# Swapping residues in an antibody Fv against toxin RelE

The target, toxin RelE: MDYKIKFLKNVTEKDLPSLPIKIESRVNKAIQERLTVDPVNLGEPLYHSFKGFRRLRVGDYRIMYCADTTKHEVTIVTIGHRDTIYEKALKVLKNHVFQ

The starting Fv (heavy and light residues are marked H: and L:, target residues have no prefix, and each chain is numbered sequentially): VH: EVQLVESGGGLVQPGGSLRLSCAASGFTLSKGQMNWVRQAPGKGLEWVGEIKPKSQGGTTHYAESVKGRFTISRDDSKNSLYLQMNSLKTEDTAVYYCARPGSFLVQIGGKLRYTAPWGQGTTVTVSS VL: DIVMTQTPLSLSVTPGQPASISCKSSQSLDEDEDVTLLNWVLQKPGQSPQRLIYEVSNRDSGVPDRFSGSGSGTDFTLKISRVEAEDVGVYYCMQLERRVTFGQGTKLEIK

Here is the predicted structure of the unmutated complex.
Amino acid sequence: MDYKIKFLKNVTEKDLPSLPIKIESRVNKAIQERLTVDPVNLGEPLYHSFKGFRRLRVGDYRIMYCADTTKHEVTIVTIGHRDTIYEKALKVLKNHVFQ
Amino acid sequence: EVQLVESGGGLVQPGGSLRLSCAASGFTLSKGQMNWVRQAPGKGLEWVGEIKPKSQGGTTHYAESVKGRFTISRDDSKNSLYLQMNSLKTEDTAVYYCARPGSFLVQIGGKLRYTAPWGQGTTVTVSS
Amino acid sequence: DIVMTQTPLSLSVTPGQPASISCKSSQSLDEDEDVTLLNWVLQKPGQSPQRLIYEVSNRDSGVPDRFSGSGSGTDFTLKISRVEAEDVGVYYCMQLERRVTFGQGTKLEIK
């Protein structure tokens, strides 16, 4: 059973367009082929400030997401370079309510 | 919906100047790479130049046929791309398109889809 | 720059018959392990270009399954299994691996 993918507005308006073209293509493929199928086992859990979120690696880039296994939904929270993704995610999470 | 709309084309004499605009909606233009592509009457598609996203330095590159005469820029406040064309020649007569290379991943009807926007084009005619 | 060479430059096809368009690059396009940035674009008479195939073999939304793309390295092919009247126009291959370059175009006409 496939997971439905939801994107936060910052992902579609900022994160995806800012990627190098080749990386954007690889990220899109990873979402379509991995996160729609098995978001729990194919991504790594995050801890501390990001408890309840997961990440998927694509080269030097990371897809941060959360998965609702009951609703079969994945929410893409942010996408960015490994060096900046967590600072970026903190800004996104301060602007969103996740319960 | 992702959309690109070109404007600013017209009739101009050789040696003249013209500025084309490309308005983007549905995405932040300064975050992505953008291209200008042209098509002379009865001819094929020709890449004119590119501007890289700010995250990659915002650098520009041009085809040899226009290098030194054309300048690509963008205005973040208007989410717009520009092509400044100087020292125009009759061989610059073409329909000019802005395009974002690569694909947007969108969700339509619960399924993922890829989209690659092209504008409708704007016509530049350079003649005496 | 990567030069893209299309053959043939013109096709005249009886409706219902197959068509095949070749695109050859001056350099290999498959440097990354799982993505090759080679697209096919169709420009119908009087229209703006529109993408048909992305990343070698993936059909865009709304593109009929009679269109298929294949290839690797330097050699790429677009096939139409049964040409229809609506398929007329000029087909371009384009690469996005290093800047953007287009093939010369292949004009498809109905015989």

All structures and shifts in binding here come from computation, not experiment.

## Round 1

Q: Should H:Q56G + H:Q107Y bind RelE worse than the starting design, our first template?

A: Yes, it is predicted to bind worse. H:Gln56 in CDR-H2 only grazes Ser18, Leu19 and Pro20, while H:Gln107 in CDR-H3 brushes Ile5 and Lys6. The variant cannot be placed reliably on the target. Glycine may loosen its loop, or tyrosine may crowd the RelE strand, but the two effects cannot be separated here.

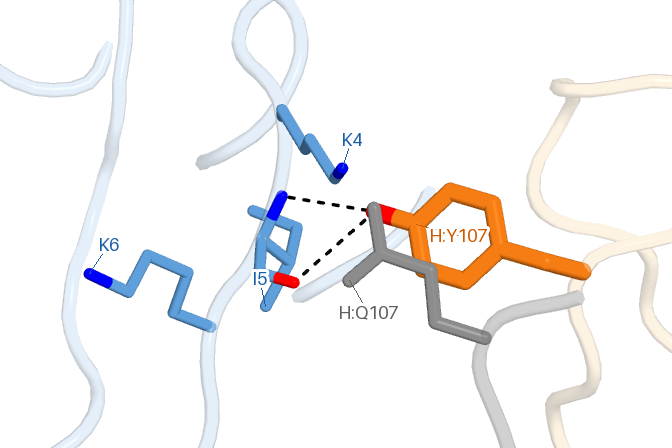
H:Q107Y beside Lys4, Ile5 and Lys6, with the old side chain in gray, the new one in orange and target residues in blue. In every panel, a dashed line is a polar contact in that particular model; some don't hold up in repeat predictions, and the text doesn't count them.

## Round 2

Q: Is H:R100V a gain or a loss for binding?

A: Seemingly a loss, going by the prediction. H:Arg100 in CDR-H3 rests against Pro17 and forms a salt bridge with Glu24. The valine's contacts are uncertain, but a short, uncharged side chain cannot make that bridge, which probably explains the decline.

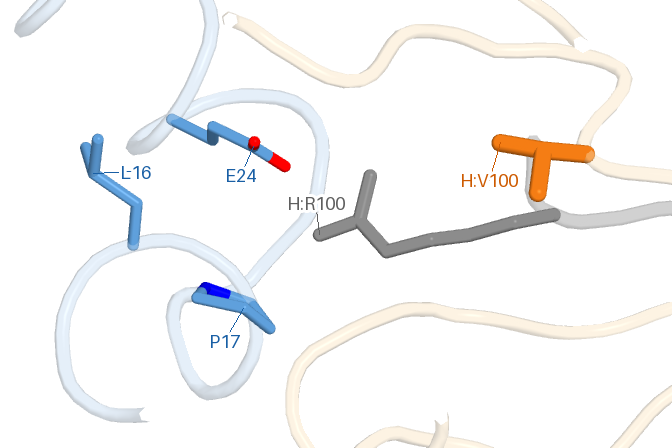
H:R100V laid onto the template's pose, with Leu16, Pro17 and Glu24.

## Round 3

Q: Is H:L105D worse at binding RelE than the template?

A: Yes, it is computed to be worse. H:Leu105 in CDR-H3 nestles against Phe7, Asn28 and Ile31, a largely hydrophobic patch. No dependable pose emerges with aspartate. A likely reason is the cost of stripping water from a carboxylate to press it against nonpolar side chains.

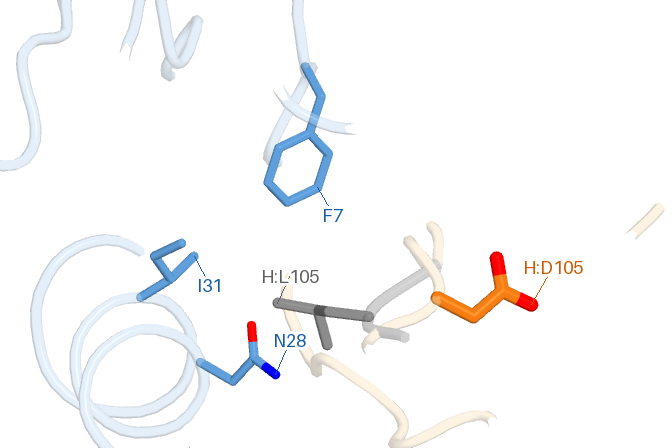
H:L105D overlaid on the template's pose, near Phe7, Asn28 and Ile31.

## Round 4

Q: If you tried H:P53K, what would you anticipate?

A: A decline in predicted binding. H:Pro53 in CDR-H2 makes only glancing contact with Ser18, and the variant's placement is unclear, so contacts explain little. Proline restricts the backbone and may hold this loop in a shape that a flexible, charged lysine does not maintain.

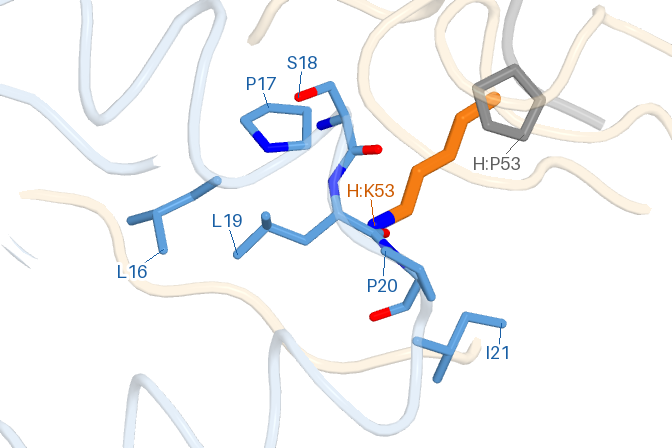
H:P53K laid onto the template's pose, alongside the target stretch from Leu16 to Ile21.

## Round 5

Q: Would H:Q107W outcompete the template for RelE?

A: No, it would be expected to lose. H:Gln107 sits at the fringe of Ile5 and Lys6, and with tryptophan there the complex has no trustworthy arrangement. Both variants with an aromatic at this position have now fared worse, and this one has no second swap to blame. Room beside the target's strand may be limited.

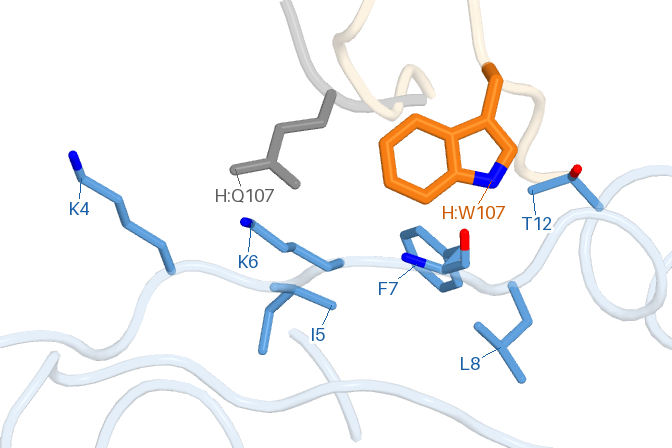
H:Q107W overlaid on the template's pose, with Lys4 through Leu8 and Thr12.

## Round 6

Q: Should L:L29D bind the target worse than the template?

A: Yes, worse, according to the prediction. L:Leu29 in CDR-L1 hardly reaches Lys22, and the aspartate variant gives no clear binding geometry. So faint a contact does not explain the loss. Perhaps a charge held close to the backbone disturbs the loop, whose other residues grip a RelE helix.

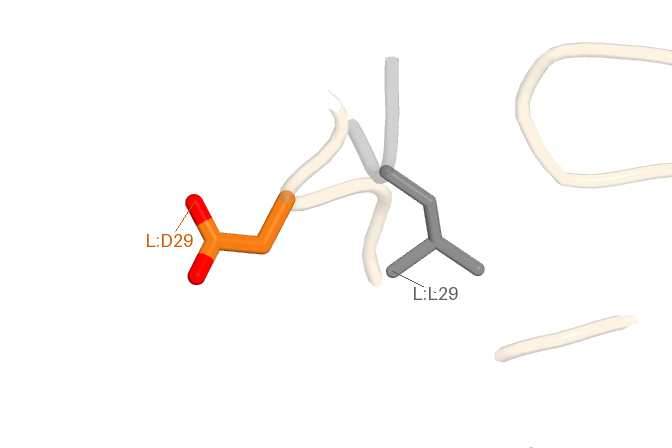
L:L29D, with no target residue near enough to be drawn.

## Round 7

Q: Would you call H:K31H a gain or a loss?

A: A large predicted gain, and it becomes the template. H:Lys31 in CDR-H1 lies against Lys14 and Pro17, with a backbone-to-backbone hydrogen bond to Ser18. Histidine gives up the Pro17 packing but keeps the rest, adds a hydrogen bond to the backbone of Glu13, and bonds further to Ser18 through its own backbone. A mostly neutral ring plausibly suits the neighbourhood of Lys14 better than another positive charge.

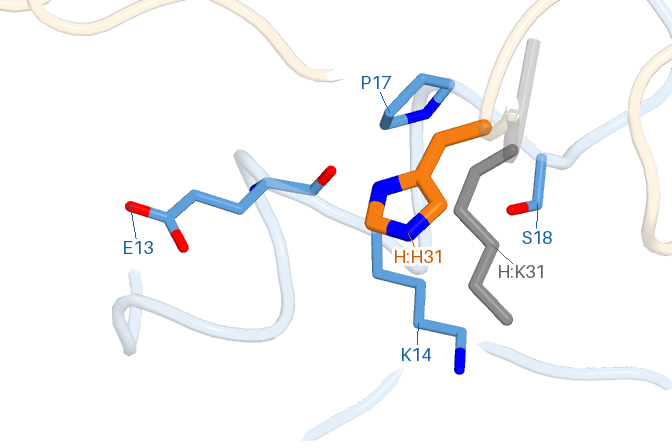
H:K31H among Glu13, Lys14, Pro17 and Ser18.

## Round 8

Q: Is H:S103R + L:V35Y a poorer binder than the template?

A: Yes, it is predicted to be far poorer. H:Ser103 in CDR-H3 just skims Glu24 and Asn28. L:Val35 in CDR-L1 is tucked against Lys22, Ser25, Arg26 and Lys29, and its backbone hydrogen bonds to Lys22. The variant finds no convincing pose. Both swaps add bulk, and the valine's snug site looks especially easy to overfill, though either could be responsible.

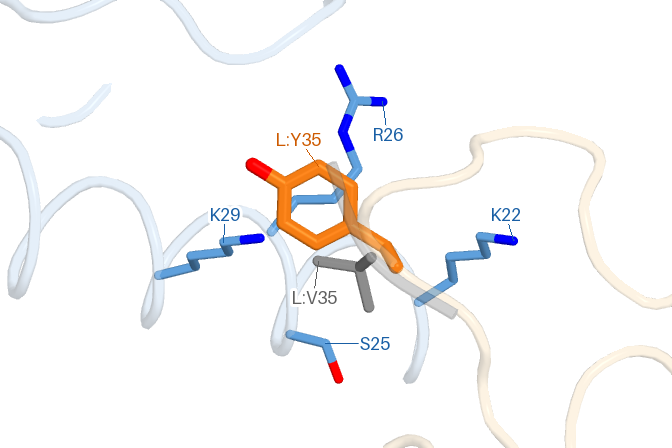
L:V35Y facing Lys22, Ser25, Arg26 and Lys29.

## Round 9

Q: What would you expect from H:L105I + H:L112I?

A: An improvement in modelled binding, so both CDR-H3 swaps are carried forward. In the current template, H:Leu105 contacts Phe7 and Leu16, and H:Leu112 contacts Phe7. The isoleucines keep these partners, with H:Ile105 adding Thr12 and H:Ile112 adding Ile5.

Elsewhere, H:Arg100 gains packing against Pro17, and H:Gln107 gains a hydrogen bond to the backbone of Phe7. Isoleucine branches closer to the backbone and may settle the loop against the strand, but the credit belongs to the pair.

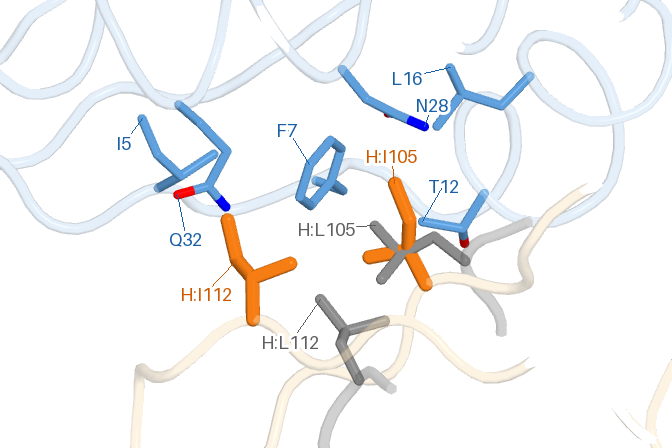
H:L105I + H:L112I with Ile5, Phe7, Thr12, Leu16, Asn28 and Gln32.

## Round 10

Q: Would H:H31T + L:V35E beat the template to the target?

A: No, it is predicted to lose by a wide margin. The swaps replace the histidine that engages Glu13, Lys14 and Ser18 and the valine seated on the helix, and the new contacts cannot be assigned with confidence. Glutamate looks tempting near Lys22, Arg26 and Lys29, but their long hydrocarbon stems may prefer a nonpolar neighbour. Threonine, lacking histidine's ring, could equally be at fault.

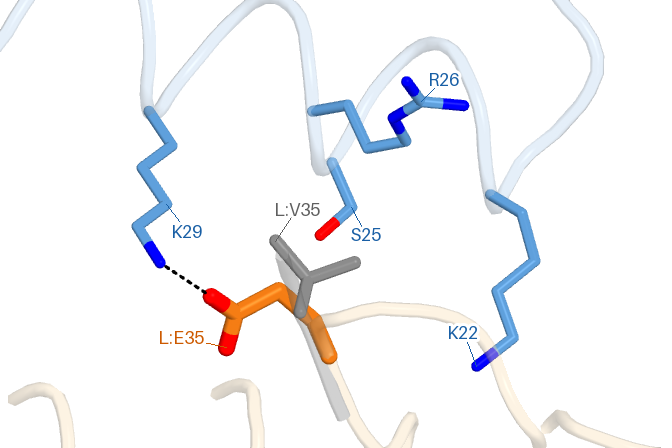
L:V35E beside Lys22, Ser25, Arg26 and Lys29.

## Round 11

Q: Should H:G32N bind less well than the template?

A: No, it is predicted to bind better, and it joins the template. Glycine and asparagine at this CDR-H1 position both only brush Pro17. Elsewhere, H:Gln56 picks up packing with Pro20, while H:Arg100 loses its packing with Pro17 and H:Pro101 with Ile21. These contacts do not clearly explain the gain; replacing a flexible glycine may steady the loop.

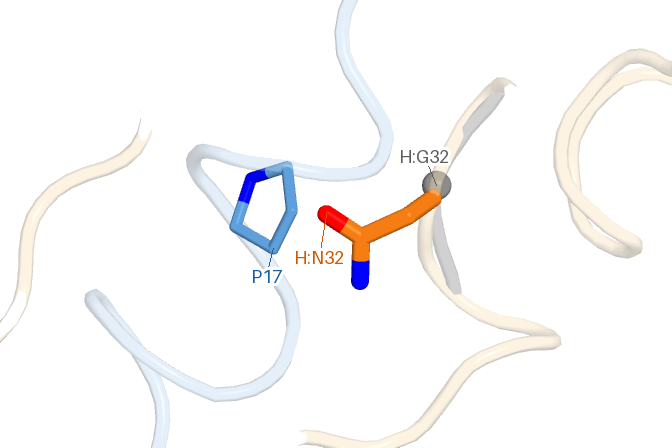
H:G32N next to Pro17.

## Round 12

Q: Does H:P101W come out as a gain or a loss?

A: A large loss in computed binding. H:Pro101 in CDR-H3 is only just within reach of Ile21, and tryptophan finds no lasting target contact. H:Gln33 also loses its packing against Ile21, and H:Arg100 its hydrogen bond to the backbone of Pro17. Added bulk, or the loss of proline's rigidity, probably displaces these neighbours.

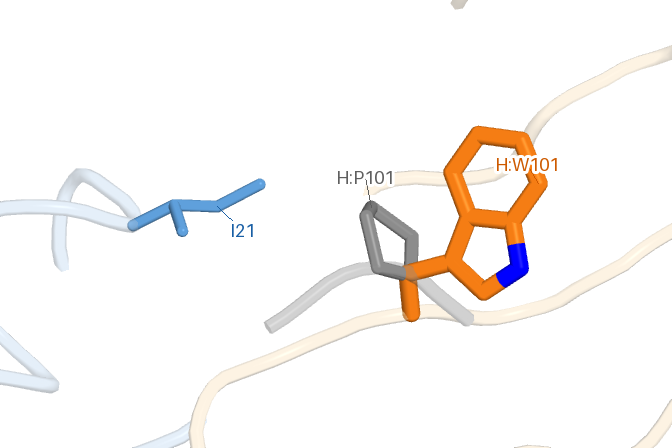
H:P101W near Ile21.

## Round 13

Q: Is H:I105Q worse at binding than the template?

A: No, the two are predicted to be equivalent, and isoleucine stays. H:Ile105 touches Phe7, Thr12 and Leu16, whereas glutamine retains only Phe7. Set beside round 3, this suggests that the site accepts a neutral polar side chain able to lie against Phe7, and that aspartate's trouble is its charge or shorter reach.

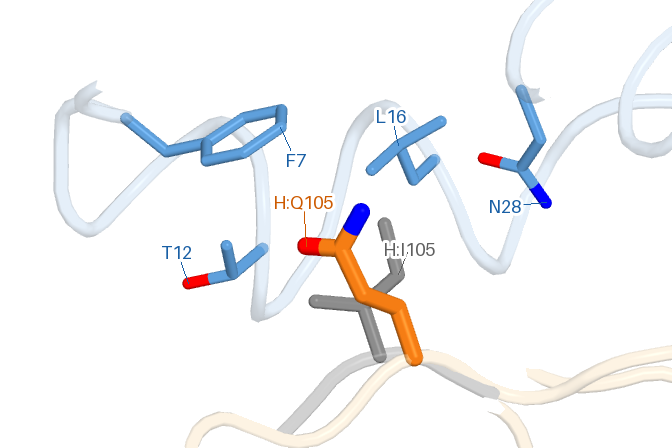
H:I105Q with Phe7, Thr12, Leu16 and Asn28.

## Round 14

Q: If you made H:H31D + H:S103K, what outcome would you anticipate?

A: A steep predicted decline. H:Asp31 merely grazes Glu13, Lys14, Pro17 and Ser18, losing histidine's hydrogen bonds and packing. H:Ser103 lightly touches Glu24 and Asn28, while its lysine replacement leans on Pro17. H:Ile105 also comes away from Phe7 and Leu16. Aspartate may be repelled by Glu13, and lysine may shift CDR-H3, but neither swap is tested alone.

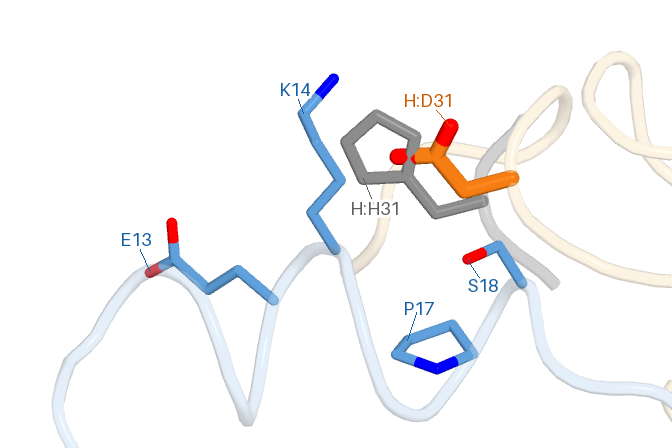
H:H31D among Glu13, Lys14, Pro17 and Ser18.

## Round 15

Q: Would L:E33D outcompete the template?

A: Plausibly not; they are modelled as evenly matched, so glutamate stays. L:Glu33 in CDR-L1 lies along Lys22 and forms a salt bridge with Arg26. The shorter aspartate bridges to Lys22 instead. This basic face of the helix seems to offer a partner to either acid.

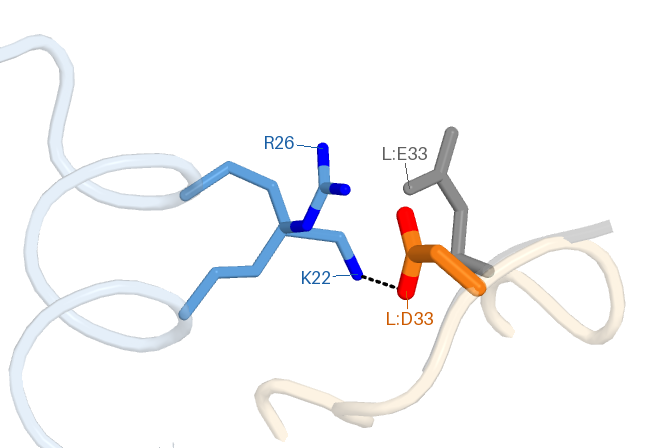
L:E33D with Lys22 and Arg26.

## Round 16

Q: Should L:L29E bind RelE worse than the template does?

A: No, it is expected to bind about the same, and leucine is kept. Neither residue holds a steady contact with RelE. Negative charge alone therefore cannot explain round 6. Glutamate's extra methylene may be easier for the loop to accommodate, although the template has also changed since then.

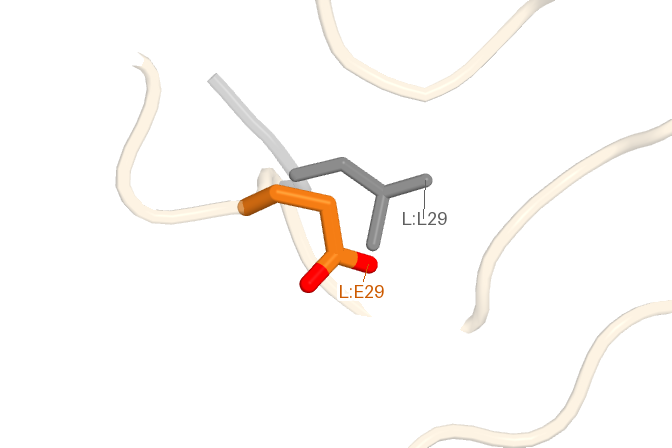
L:L29E, with no target residue close enough to show.

## Round 17

Q: Is H:H31Y a weaker binder than the template?

A: No, its predicted binding is equivalent, and histidine remains. Tyrosine keeps the Lys14 packing and the backbone-to-backbone bond with Ser18. It drops the Glu13 bond and the additional Ser18 bond, while H:Ser55 gains a hydrogen bond to the backbone of Ser18. The Glu13 bond thus looks dispensable, and an uncharged ring against Lys14 may be what matters.

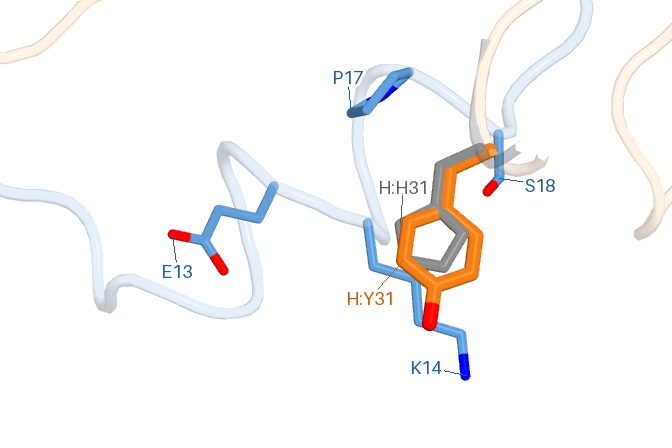
H:H31Y beside Glu13, Lys14, Pro17 and Ser18.

## The resulting design

The best design overall carries H:K31H + H:G32N + H:L105I + H:L112I. It is predicted to bind far better than the start, and its interface is modelled with confidence.

Its sequence: VH: EVQLVESGGGLVQPGGSLRLSCAASGFTLSHNQMNWVRQAPGKGLEWVGEIKPKSQGGTTHYAESVKGRFTISRDDSKNSLYLQMNSLKTEDTAVYYCARPGSFIVQIGGKIRYTAPWGQGTTVTVSS VL: DIVMTQTPLSLSVTPGQPASISCKSSQSLDEDEDVTLLNWVLQKPGQSPQRLIYEVSNRDSGVPDRFSGSGSGTDFTLKISRVEAEDVGVYYCMQLERRVTFGQGTKLEIK

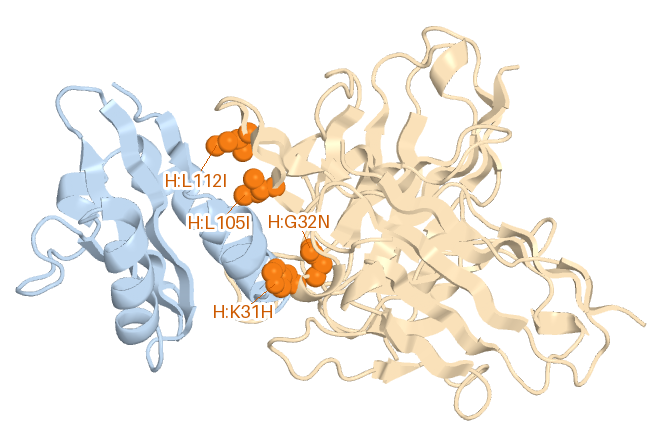
The whole final complex, with RelE in pale blue, the binder in pale orange and side chains that differ from the start as orange spheres.

## What RelE wants from a binder

Around Lys14 and Ser18, the predictions favor a ring at H:31, either histidine or tyrosine, followed by asparagine rather than glycine at H:32. They also favor keeping H:Arg100, which pairs with Glu24 and bonds to the backbone of Pro17.

At the hydrophobic patch around Phe7, they favor isoleucines at H:105 and H:112 as a pair, with glutamine tolerated at H:105. H:Gln107 adds a hydrogen bond to the strand's backbone.

Along the basic helix, the modelled interface combines compact nonpolar packing from L:Val35 and L:Leu37 with acidic partners: L:Glu97 for Lys22, L:Glu55 for Ser25, and either acid at L:33. H:Tyr114 covers Asn28 and Gln32. Of these positions, only L:33 is varied on its own.

The predictions disfavor aspartate at H:105 or L:29, tryptophan at H:107, and the large replacements tried for H:Pro53 and H:Pro101, which may matter more for loop shape than for contact. Tyrosine or glutamate at L:35, long basic residues at H:103, and threonine or aspartate at H:31 also look risky, though each appears only alongside another swap.